Client: Which surface of the target does this nanobody cover?

Consultant: It covers a helix and the neighbouring strands of a bacterial acetolactate synthase small subunit, where hydrophobic side chains lie among charged ones. All structures and binding outcomes here are computed, not measured.

Client: The target sequence is: MSPTLHENLRPNKAIIRDAKRPVLRLLVRNHPGVMSHVCGLFARRAFNMEAILCLPVEDGEKSVILLLVDEDERLEQVIRQLEKLEDVLDITQEEDGHEAFEAMAEYLAAR

The starting binder is: DVQLVESGGGLVQPGGSLRLSCAASESSSRPLMLAWYRQGPGEQRELVAVIKYAGGPTYADSVKGRFTISRDNAKNMVYLLMSNLRPEDTAVYYCNRRDFPPWGQGTQVTVSS

Here is the predicted structure of the unmutated complex.
């Protein structure tokens, strides 16, 4: 019997599906350090990112970053700082962005 | 997926004014930053102005003090008010997410006597 581990790590679908948690989509230049800058803006404000997904797009010179974050008054200030980063080309609020994290949760659950 | 459609271009005399409009479709993907670009004959596309969600707008040096970018979120519209127009402002103007294809048809602005 191949062990399905008795305590399989299962993504928390309630958090992932919570429509009150916004999803931001960033288009960034695929430069070293861009992820550190983005994550650092949240960390300096003690503002947790519940999930993050980063994938290269097109010819690989740019990446898309999806961020699942809390509904929080600090978000506007983080967005203000993201808007100043030279490597951040676009910031979009994705009402349907939870679907990407749900798909990844299903992938992990099946493993 | 949001679609952006430019309008409001035309022929105007030097020193004149014109307001360009960018209509954004209703979409579950709502860009927080939008920009105007322009491309003159034989030139590369250049950034003209950026409107942001939380920060203030920014402008290319060549248009500072003459152009004003604004947004009406209720109507899903972004505007570029161009004042004191010069022949050098002649171009096709594009509304887009900063440096993000695909590009629309644009709207032609011609400043000529």
């Amino acid at each position: 019997m191949s062990p399905t581990l008795h305590e399989n790590l299962r993504p928390n679908k309630a958090i992932i599906r919570d429509a009150k948690r916004p999803v931001l989509r960033l288009l960034v230049r695929n430069h070293p350090g861009v992820m550190s800058h983005v994550c650092g803006l949240f960390a300096r404000r003690a503002f947790n990112m519940e999930a993050i997904l980063c994938l290269p797009v097109e010819d690989g010179e740019k990446s898309v970053i999806l961020l699942l974050v809390d509904e929080d008054e600090r978000l506007e200030q983080v967005i203000r700082q993201l808007e100043k980063l030279e490597d951040v080309l676009d910031i979009t609020q994705e009402e349907d962005g939870h679907e990407a994290f749900e798909a990844m949760a299903e992938y992990l659950a099946a493993r | 997926d949001v679609q952006l459609v430019e309008s409001g271009g035309g022929l105007v005399q030097p020193g004149g004014s014109l307001r360009l409009s960018c209509a954004a479709s209703e979409s579950s993907s709502r860009p927080l930053m939008l920009a105007w670009y322009r491309q003159g004959p034989g030139e590369q596309r250049e950034l003209v102005a950026v409107i942001k969600y939380a920060g203030g707008p920014t402008y290319a040096d060549s248009v500072k003090g003459r152009f004003t970018i604004s947004r009406d979120n209720a109507k899903n519209m972004v505007y570029l008010l161009m004042s004191n127009l010069r022949p050098e402002d002649t171009a096709v103007y594009y509304c887009n997410r900063r440096d993000f294809p695909p590009w629309g048809q644009g709207t032609q602005v011609t400043v000529s006597s």

Numbering is sequential along each chain, with no antibody scheme. The binder's R97, in CDR3, forms a salt bridge with target D90 and a hydrogen bond with T92, but lies near the positive R25. What is the expected effect of R97E?

Consultant: It is expected to diminish binding greatly, and no reliable pose emerges. Glutamate probably turns attraction to D90 into repulsion, outweighing any relief near R25. The starting design remains the template, meaning the best so far, on which each mutant is built.

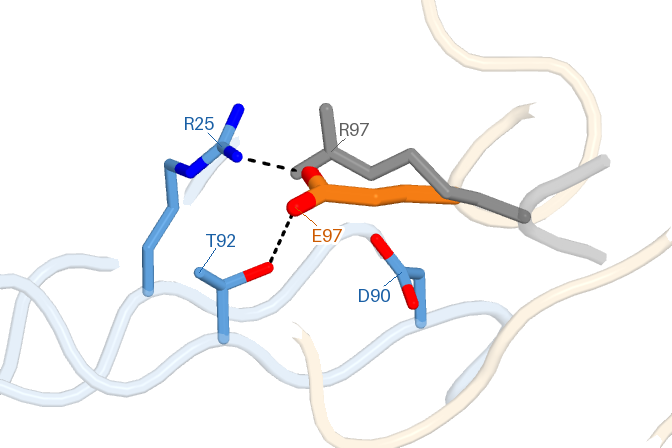
R97E beside target R25, D90 and T92, with the old side chain gray, the new one orange and target residues blue. In every panel, a dashed line is a polar contact in that particular model; some don't hold up in repeat predictions, and the text doesn't count them.

Client: In CDR1, L32 rests against target I79 and I91 and pairs with I91's backbone. In CDR2, G55's backbone bonds to target E83. How do L32I and G55P together alter the interaction?

Consultant: The predicted interaction is sharply diminished, with no dependable placement. Proline lacks a backbone amide hydrogen, and isoleucine branches close to the backbone, so either might disrupt those bonds.

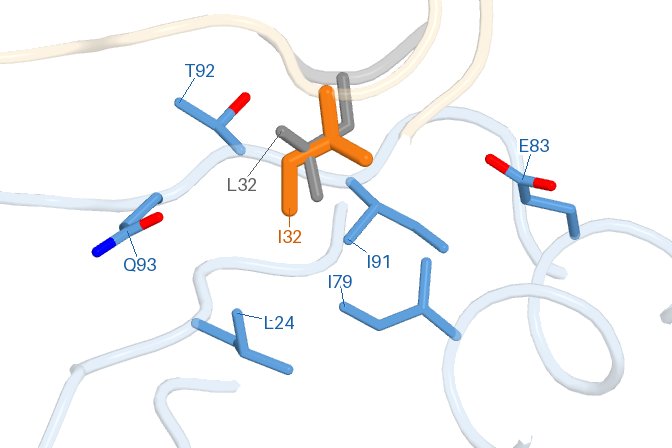
L32I among target I79, I91 and Q93.

Client: Does G55I alone, at that backbone contact with target E83, compromise binding?

Consultant: No, it is a predicted improvement and joins the template. I55 keeps the bond and lies against R80, E83 and K84 on the target helix, probably covering the nonpolar stretches of their side chains. Elsewhere, binder K52 gains a bond to E83's backbone, binder R98 reaches target L89 while nearing the positive R29, and binder F100 leaves target L27.

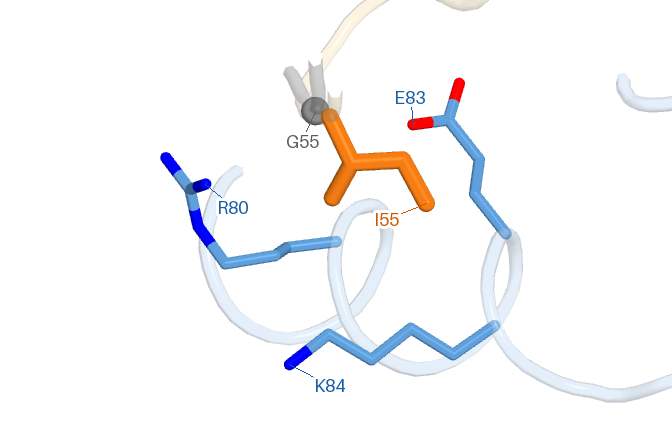
G55I beside target R80, E83 and K84.

Client: M33 in CDR1 touches target E83 and D90. Y53 in CDR2 touches target I79 and bonds through its backbone to E83. What should I expect from M33L with Y53D?

Consultant: Much weaker predicted binding, without a trustworthy pose. Aspartate may be repelled near E83, or leucine may fit less well than flexible methionine. This mutant cannot separate the two.

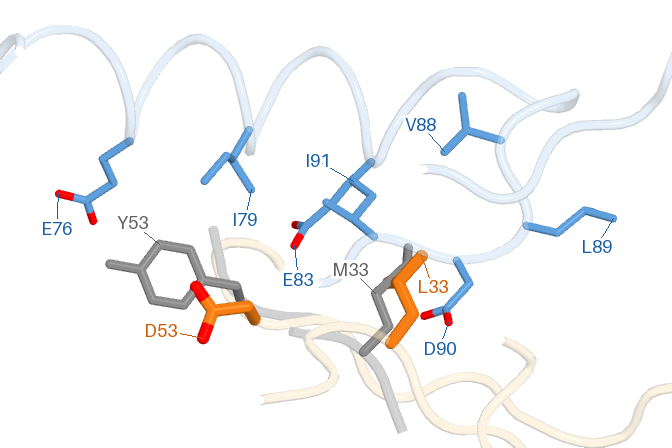
M33L and Y53D with target I79, E83, D90 and I91.

Client: S29 in CDR1 hydrogen-bonds to target E94. State how S29R alters the interaction.

Consultant: The modelled interaction is greatly diminished, and the binder's position becomes uncertain. Although arginine complements glutamate in charge, it may be too long for a spot so close to the target strand.

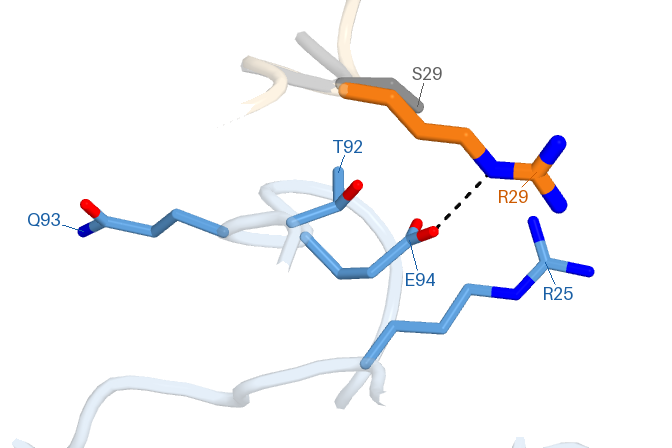
S29R near target R25, T92, Q93 and E94.

Client: Binder L32 sits against target I79 and I91, while F100 in CDR3 now only grazes target R25. Does L32Y with F100M compromise binding?

Consultant: Yes, severely in the prediction, leaving no credible pose. Burying tyrosine's hydroxyl against the isoleucines could be costly, though F100M may also contribute.

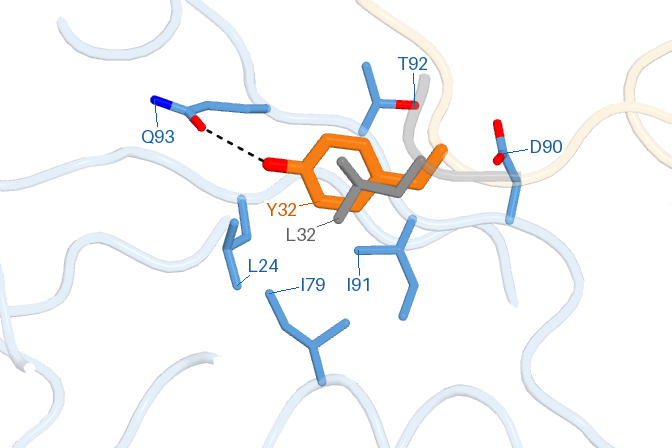
L32Y among target L24, I79, I91 and Q93.

Client: R30 in CDR1 pairs its backbone with target Q93 and forms a salt bridge with E95. Binder I55 covers target R80, E83 and K84. What is the expected effect of R30E with I55F?

Consultant: Binding is expected to fall steeply, and the complex cannot be placed with confidence. Glutamate would probably repel E95, and the rigid ring might crowd the helix.

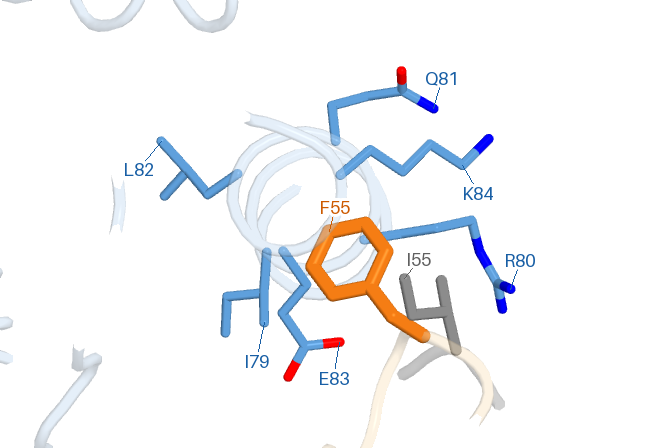
I55F, drawn on the template's pose, beside target R80, E83 and K84.

Client: A54 in CDR2 touches target R80 and has backbone hydrogen bonds with R80 and E83. Binder F100 just brushes target R25. How do A54Y and F100Y alter the interaction?

Consultant: The computed interaction is enhanced, and both changes enter the template. Y54 keeps the backbone bonds and spreads across target E76, I79 and R80. Y100 hydrogen-bonds to target R25 and meets L27. Tyrosine seems to suit both sites, offering a broad ring and a polar tip, but neither change can be credited alone.

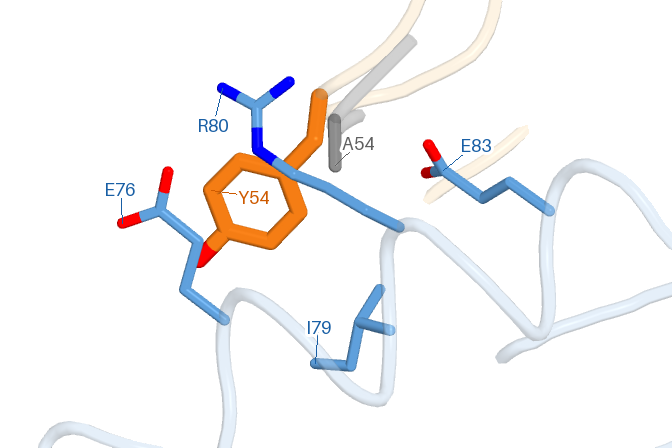
A54Y beside target E76, I79, R80 and E83.

Client: Binder L32 now touches target I79, I91 and Q93. Does L32F compromise binding?

Consultant: No, it is predicted to roughly match the template, which keeps leucine. F32 retains those contacts and the backbone pairing with I91, and adds target T92. Binder Y54 gains contact with target E83, while binder D99 loses its bond to target K62. There appears to be room for a nonpolar ring, with no clear benefit.

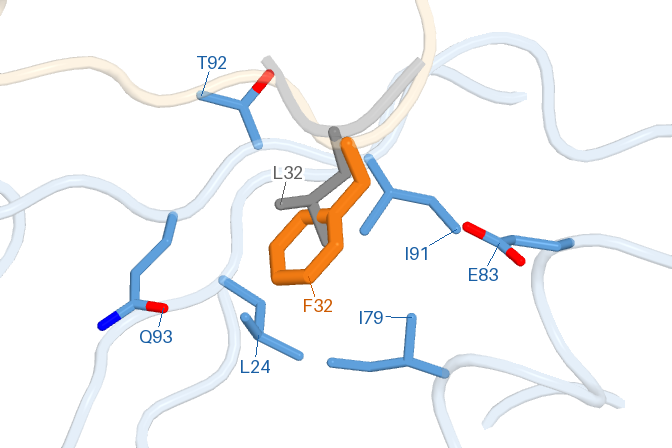
L32F among target I79, I91, T92 and Q93.

Client: In CDR3, D99 has that backbone bond to target K62, and P101 scarcely reaches target E58. What should D99G with P101T do to binding?

Consultant: They are expected to enhance it, and both are carried forward. G99 keeps the bond and T101 still only skims E58, so the contacts do not explain the gain. The loop may simply settle more easily.

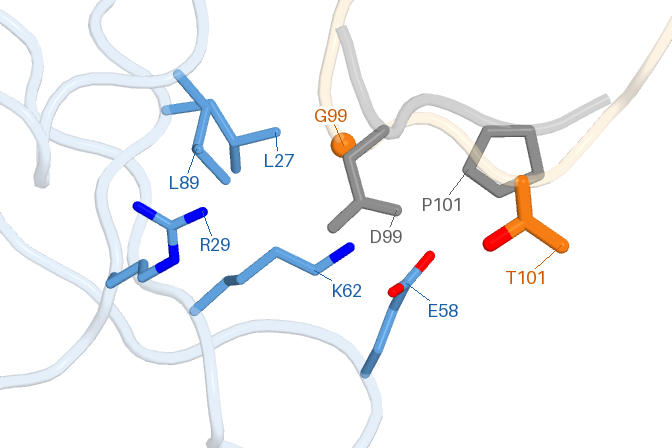
D99G and P101T near target L27, E58 and K62.

Client: Binder R30 pairs with target Q93's backbone and forms a salt bridge with E95. R98 in CDR3 rests on target L89, near the target's positive R29. State how R30Q with R98F alters the interaction.

Consultant: It is heavily diminished in the prediction, with no convincing pose. Losing the salt bridge is a plausible cause, but the ring at 98 could also be responsible.

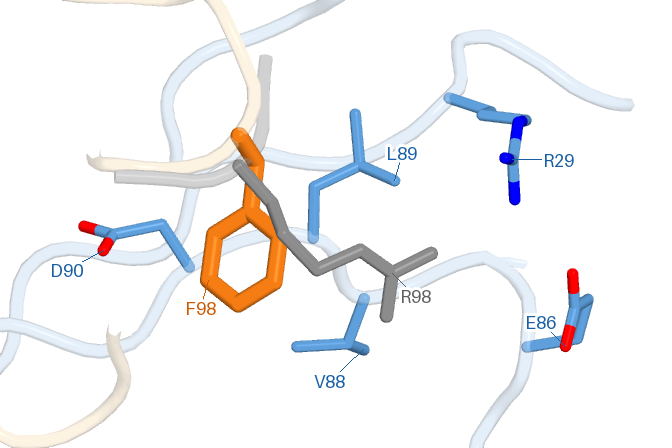
R98F, drawn on the template's pose, near target R29, E86 and L89.

Client: Binder G99 holds target K62 through its backbone. Does G99L compromise binding?

Consultant: Yes, predicted binding is weaker. L99 touches target L27 and K62, and binder S28 gains contact with target E95, but the bond to K62 disappears. Aspartate and glycine both allow that bond, so leucine's hydrophobic bulk may pull the loop out of position.

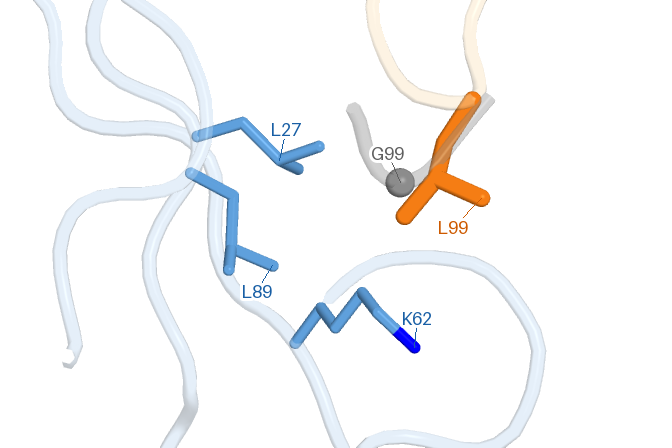
G99L beside target L27, K62 and L89.

Client: Binder Y53 now engages the target only through a backbone bond to E83. What is the expected effect of Y53H?

Consultant: Essentially none is expected, and the template keeps tyrosine. H53 makes the same bond, which presumably does not depend on which of these rings is attached.

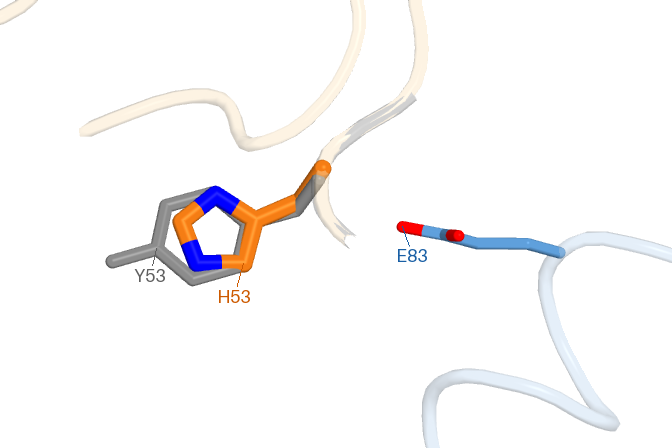
Y53H beside target E83.

Client: Binder S29 bonds to target E94. Binder Y54 covers target E76, I79 and R80, with backbone bonds to R80 and E83. How do S29G and Y54N alter the interaction?

Consultant: The modelled interaction is far weaker. G29 loses the E94 bond and hardly meets the strand. N54 keeps only its packing against R80 and its backbone bond to E83. Bonds from binder S28 to target D96 and from binder I55 to E83 also go. The smaller side chains seem to loosen CDR1 and CDR2 together.

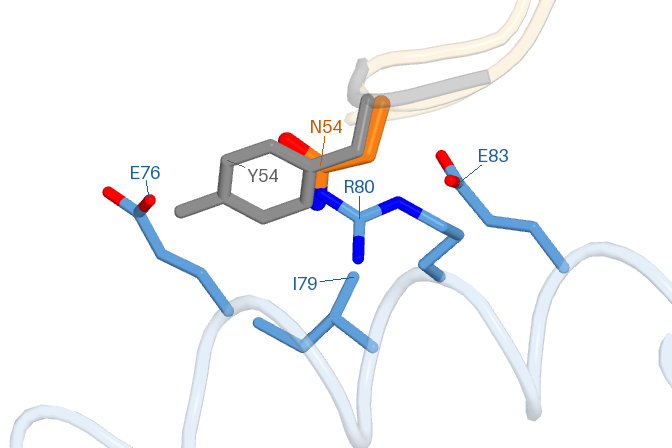
Y54N beside target E76, I79, R80 and E83.

Client: Binder R98 lies against target L89, close to the like-charged R29. Does R98Q compromise binding?

Consultant: No, predicted binding is about level, so arginine stays. Q98 still touches L89, adds a hydrogen bond to its backbone and removes the charge conflict, while binder L32 gains contact with target Q93. These apparently helpful differences leave the flat result unexplained.

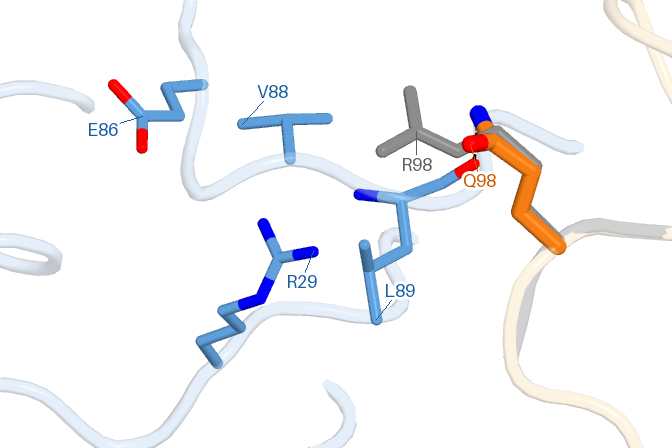
R98Q near target R29, E86, V88 and L89.

Client: Binder Y54 spans target E76, I79 and R80. Binder Y100 bonds to target R25 and touches L27 and D90. What do you expect from Y54H with Y100R?

Consultant: They are expected to diminish binding. H54 still covers the helix, now including E83, but loses the backbone bond to R80. R100 gives up tyrosine's contacts and puts a positive charge beside R25. Those costs probably outweigh new contacts from binder S28 and L32 to target E95 and Q93, respectively.

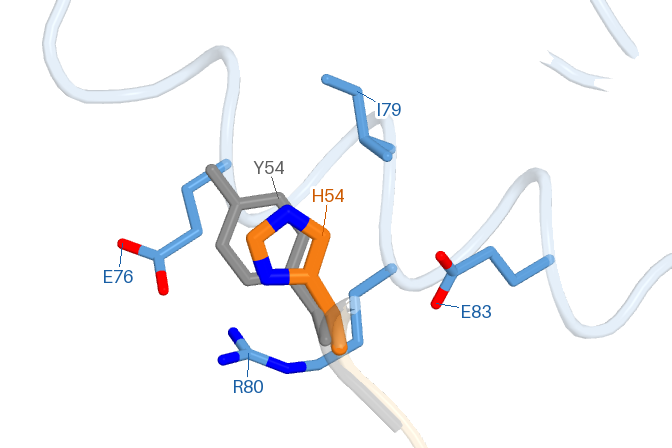
Y54H beside target E76, I79, R80 and E83.

Client: Binder Y53 has its backbone bond to target E83, and binder R98 leans on target L89. State how Y53S with R98Y alters the interaction.

Consultant: The computed interaction is greatly diminished. Yet S53 keeps the bond, Y98 still touches L89, and binder Y54 gains contact with E83, so the contacts offer no explanation. A ring at 53 might support CDR2's shape, or one at 98 might strain CDR3.

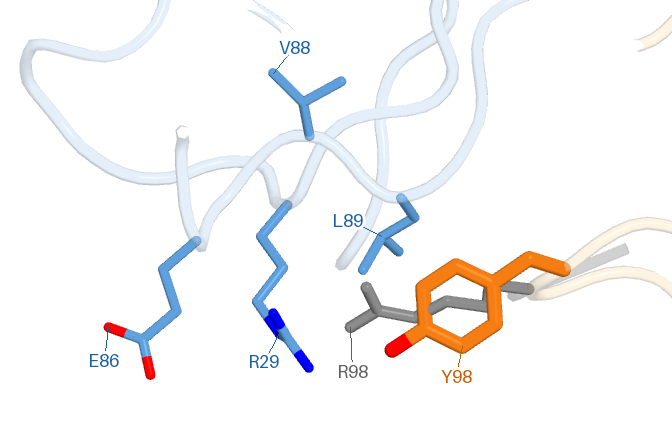
R98Y near target R29, E86, V88 and L89.

Client: With binder R98 against target L89, and binder Y100 engaging target R25, L27 and D90, does R98H with Y100W compromise binding?

Consultant: Yes, the predicted loss is large. H98 touches L89 and bonds to its backbone, much as glutamine does. W100 keeps L27 but loses R25 and D90, and binder G99 loses its bond to target K62. That casts suspicion on tryptophan, which is larger and lacks the hydroxyl, though histidine may share the blame.

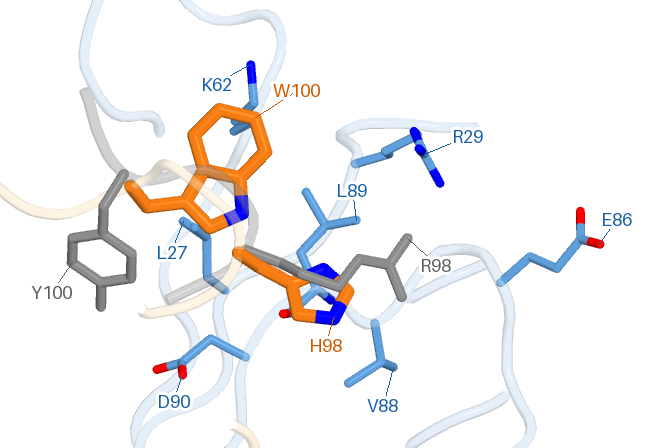
Y100W and R98H among target L27, K62, L89 and D90.

Client: Which design is best overall?

Consultant: The template carrying A54Y, G55I, D99G, F100Y and P101T. It is predicted to bind far better than the start, with a confidently modelled interface. Its sequence is: DVQLVESGGGLVQPGGSLRLSCAASESSSRPLMLAWYRQGPGEQRELVAVIKYYIGPTYADSVKGRFTISRDNAKNMVYLLMSNLRPEDTAVYYCNRRGYTPWGQGTQVTVSS

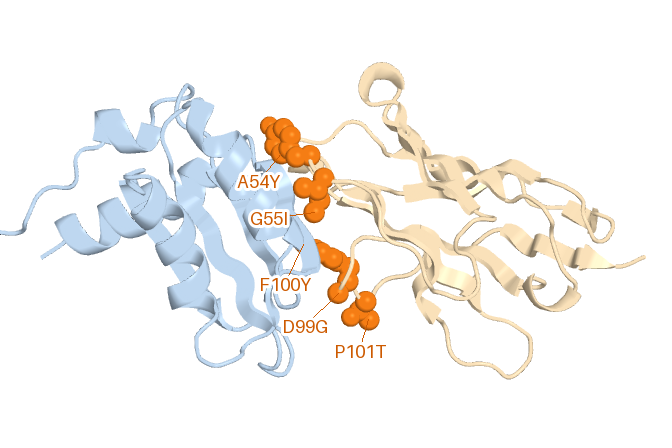
The whole final complex, with the target pale blue, the binder pale orange and side chains that differ from the start as orange spheres.

Client: What does this target want from a binder?

Consultant: Along the target's I91 to D96 stretch, the predictions favor backbone pairing by binder S28, R30 and L32. They favor a small hydrogen-bonding residue at 29, probably a positive one at 30 facing target E95, and leucine or phenylalanine at 32. Binder M33 adds packing on target D90 and I91, and arginine at 97 complements D90.

On the target helix, they favor side chains that cover the surface while preserving backbone bonds to E83. Isoleucine at binder position 55 is the clearest case, since it helps on its own. Tyrosine suits 54, and either tyrosine or histidine serves at 53.

In the rest of CDR3, they favor arginine or glutamine at 98, glycine at 99 together with threonine at 101, and tyrosine at 100 to reach target R25, L27 and D90.

They argue against reversing the charge at 97, arginine at 29 and leucine at 99. Less certainly, because these changes come in pairs, they disfavor acids at 30 or 53, isoleucine or tyrosine at 32, proline or phenylalanine at 55, rings at 98, and arginine or tryptophan at 100. Added bulk appears most useful where it leaves the existing hydrogen bonds intact.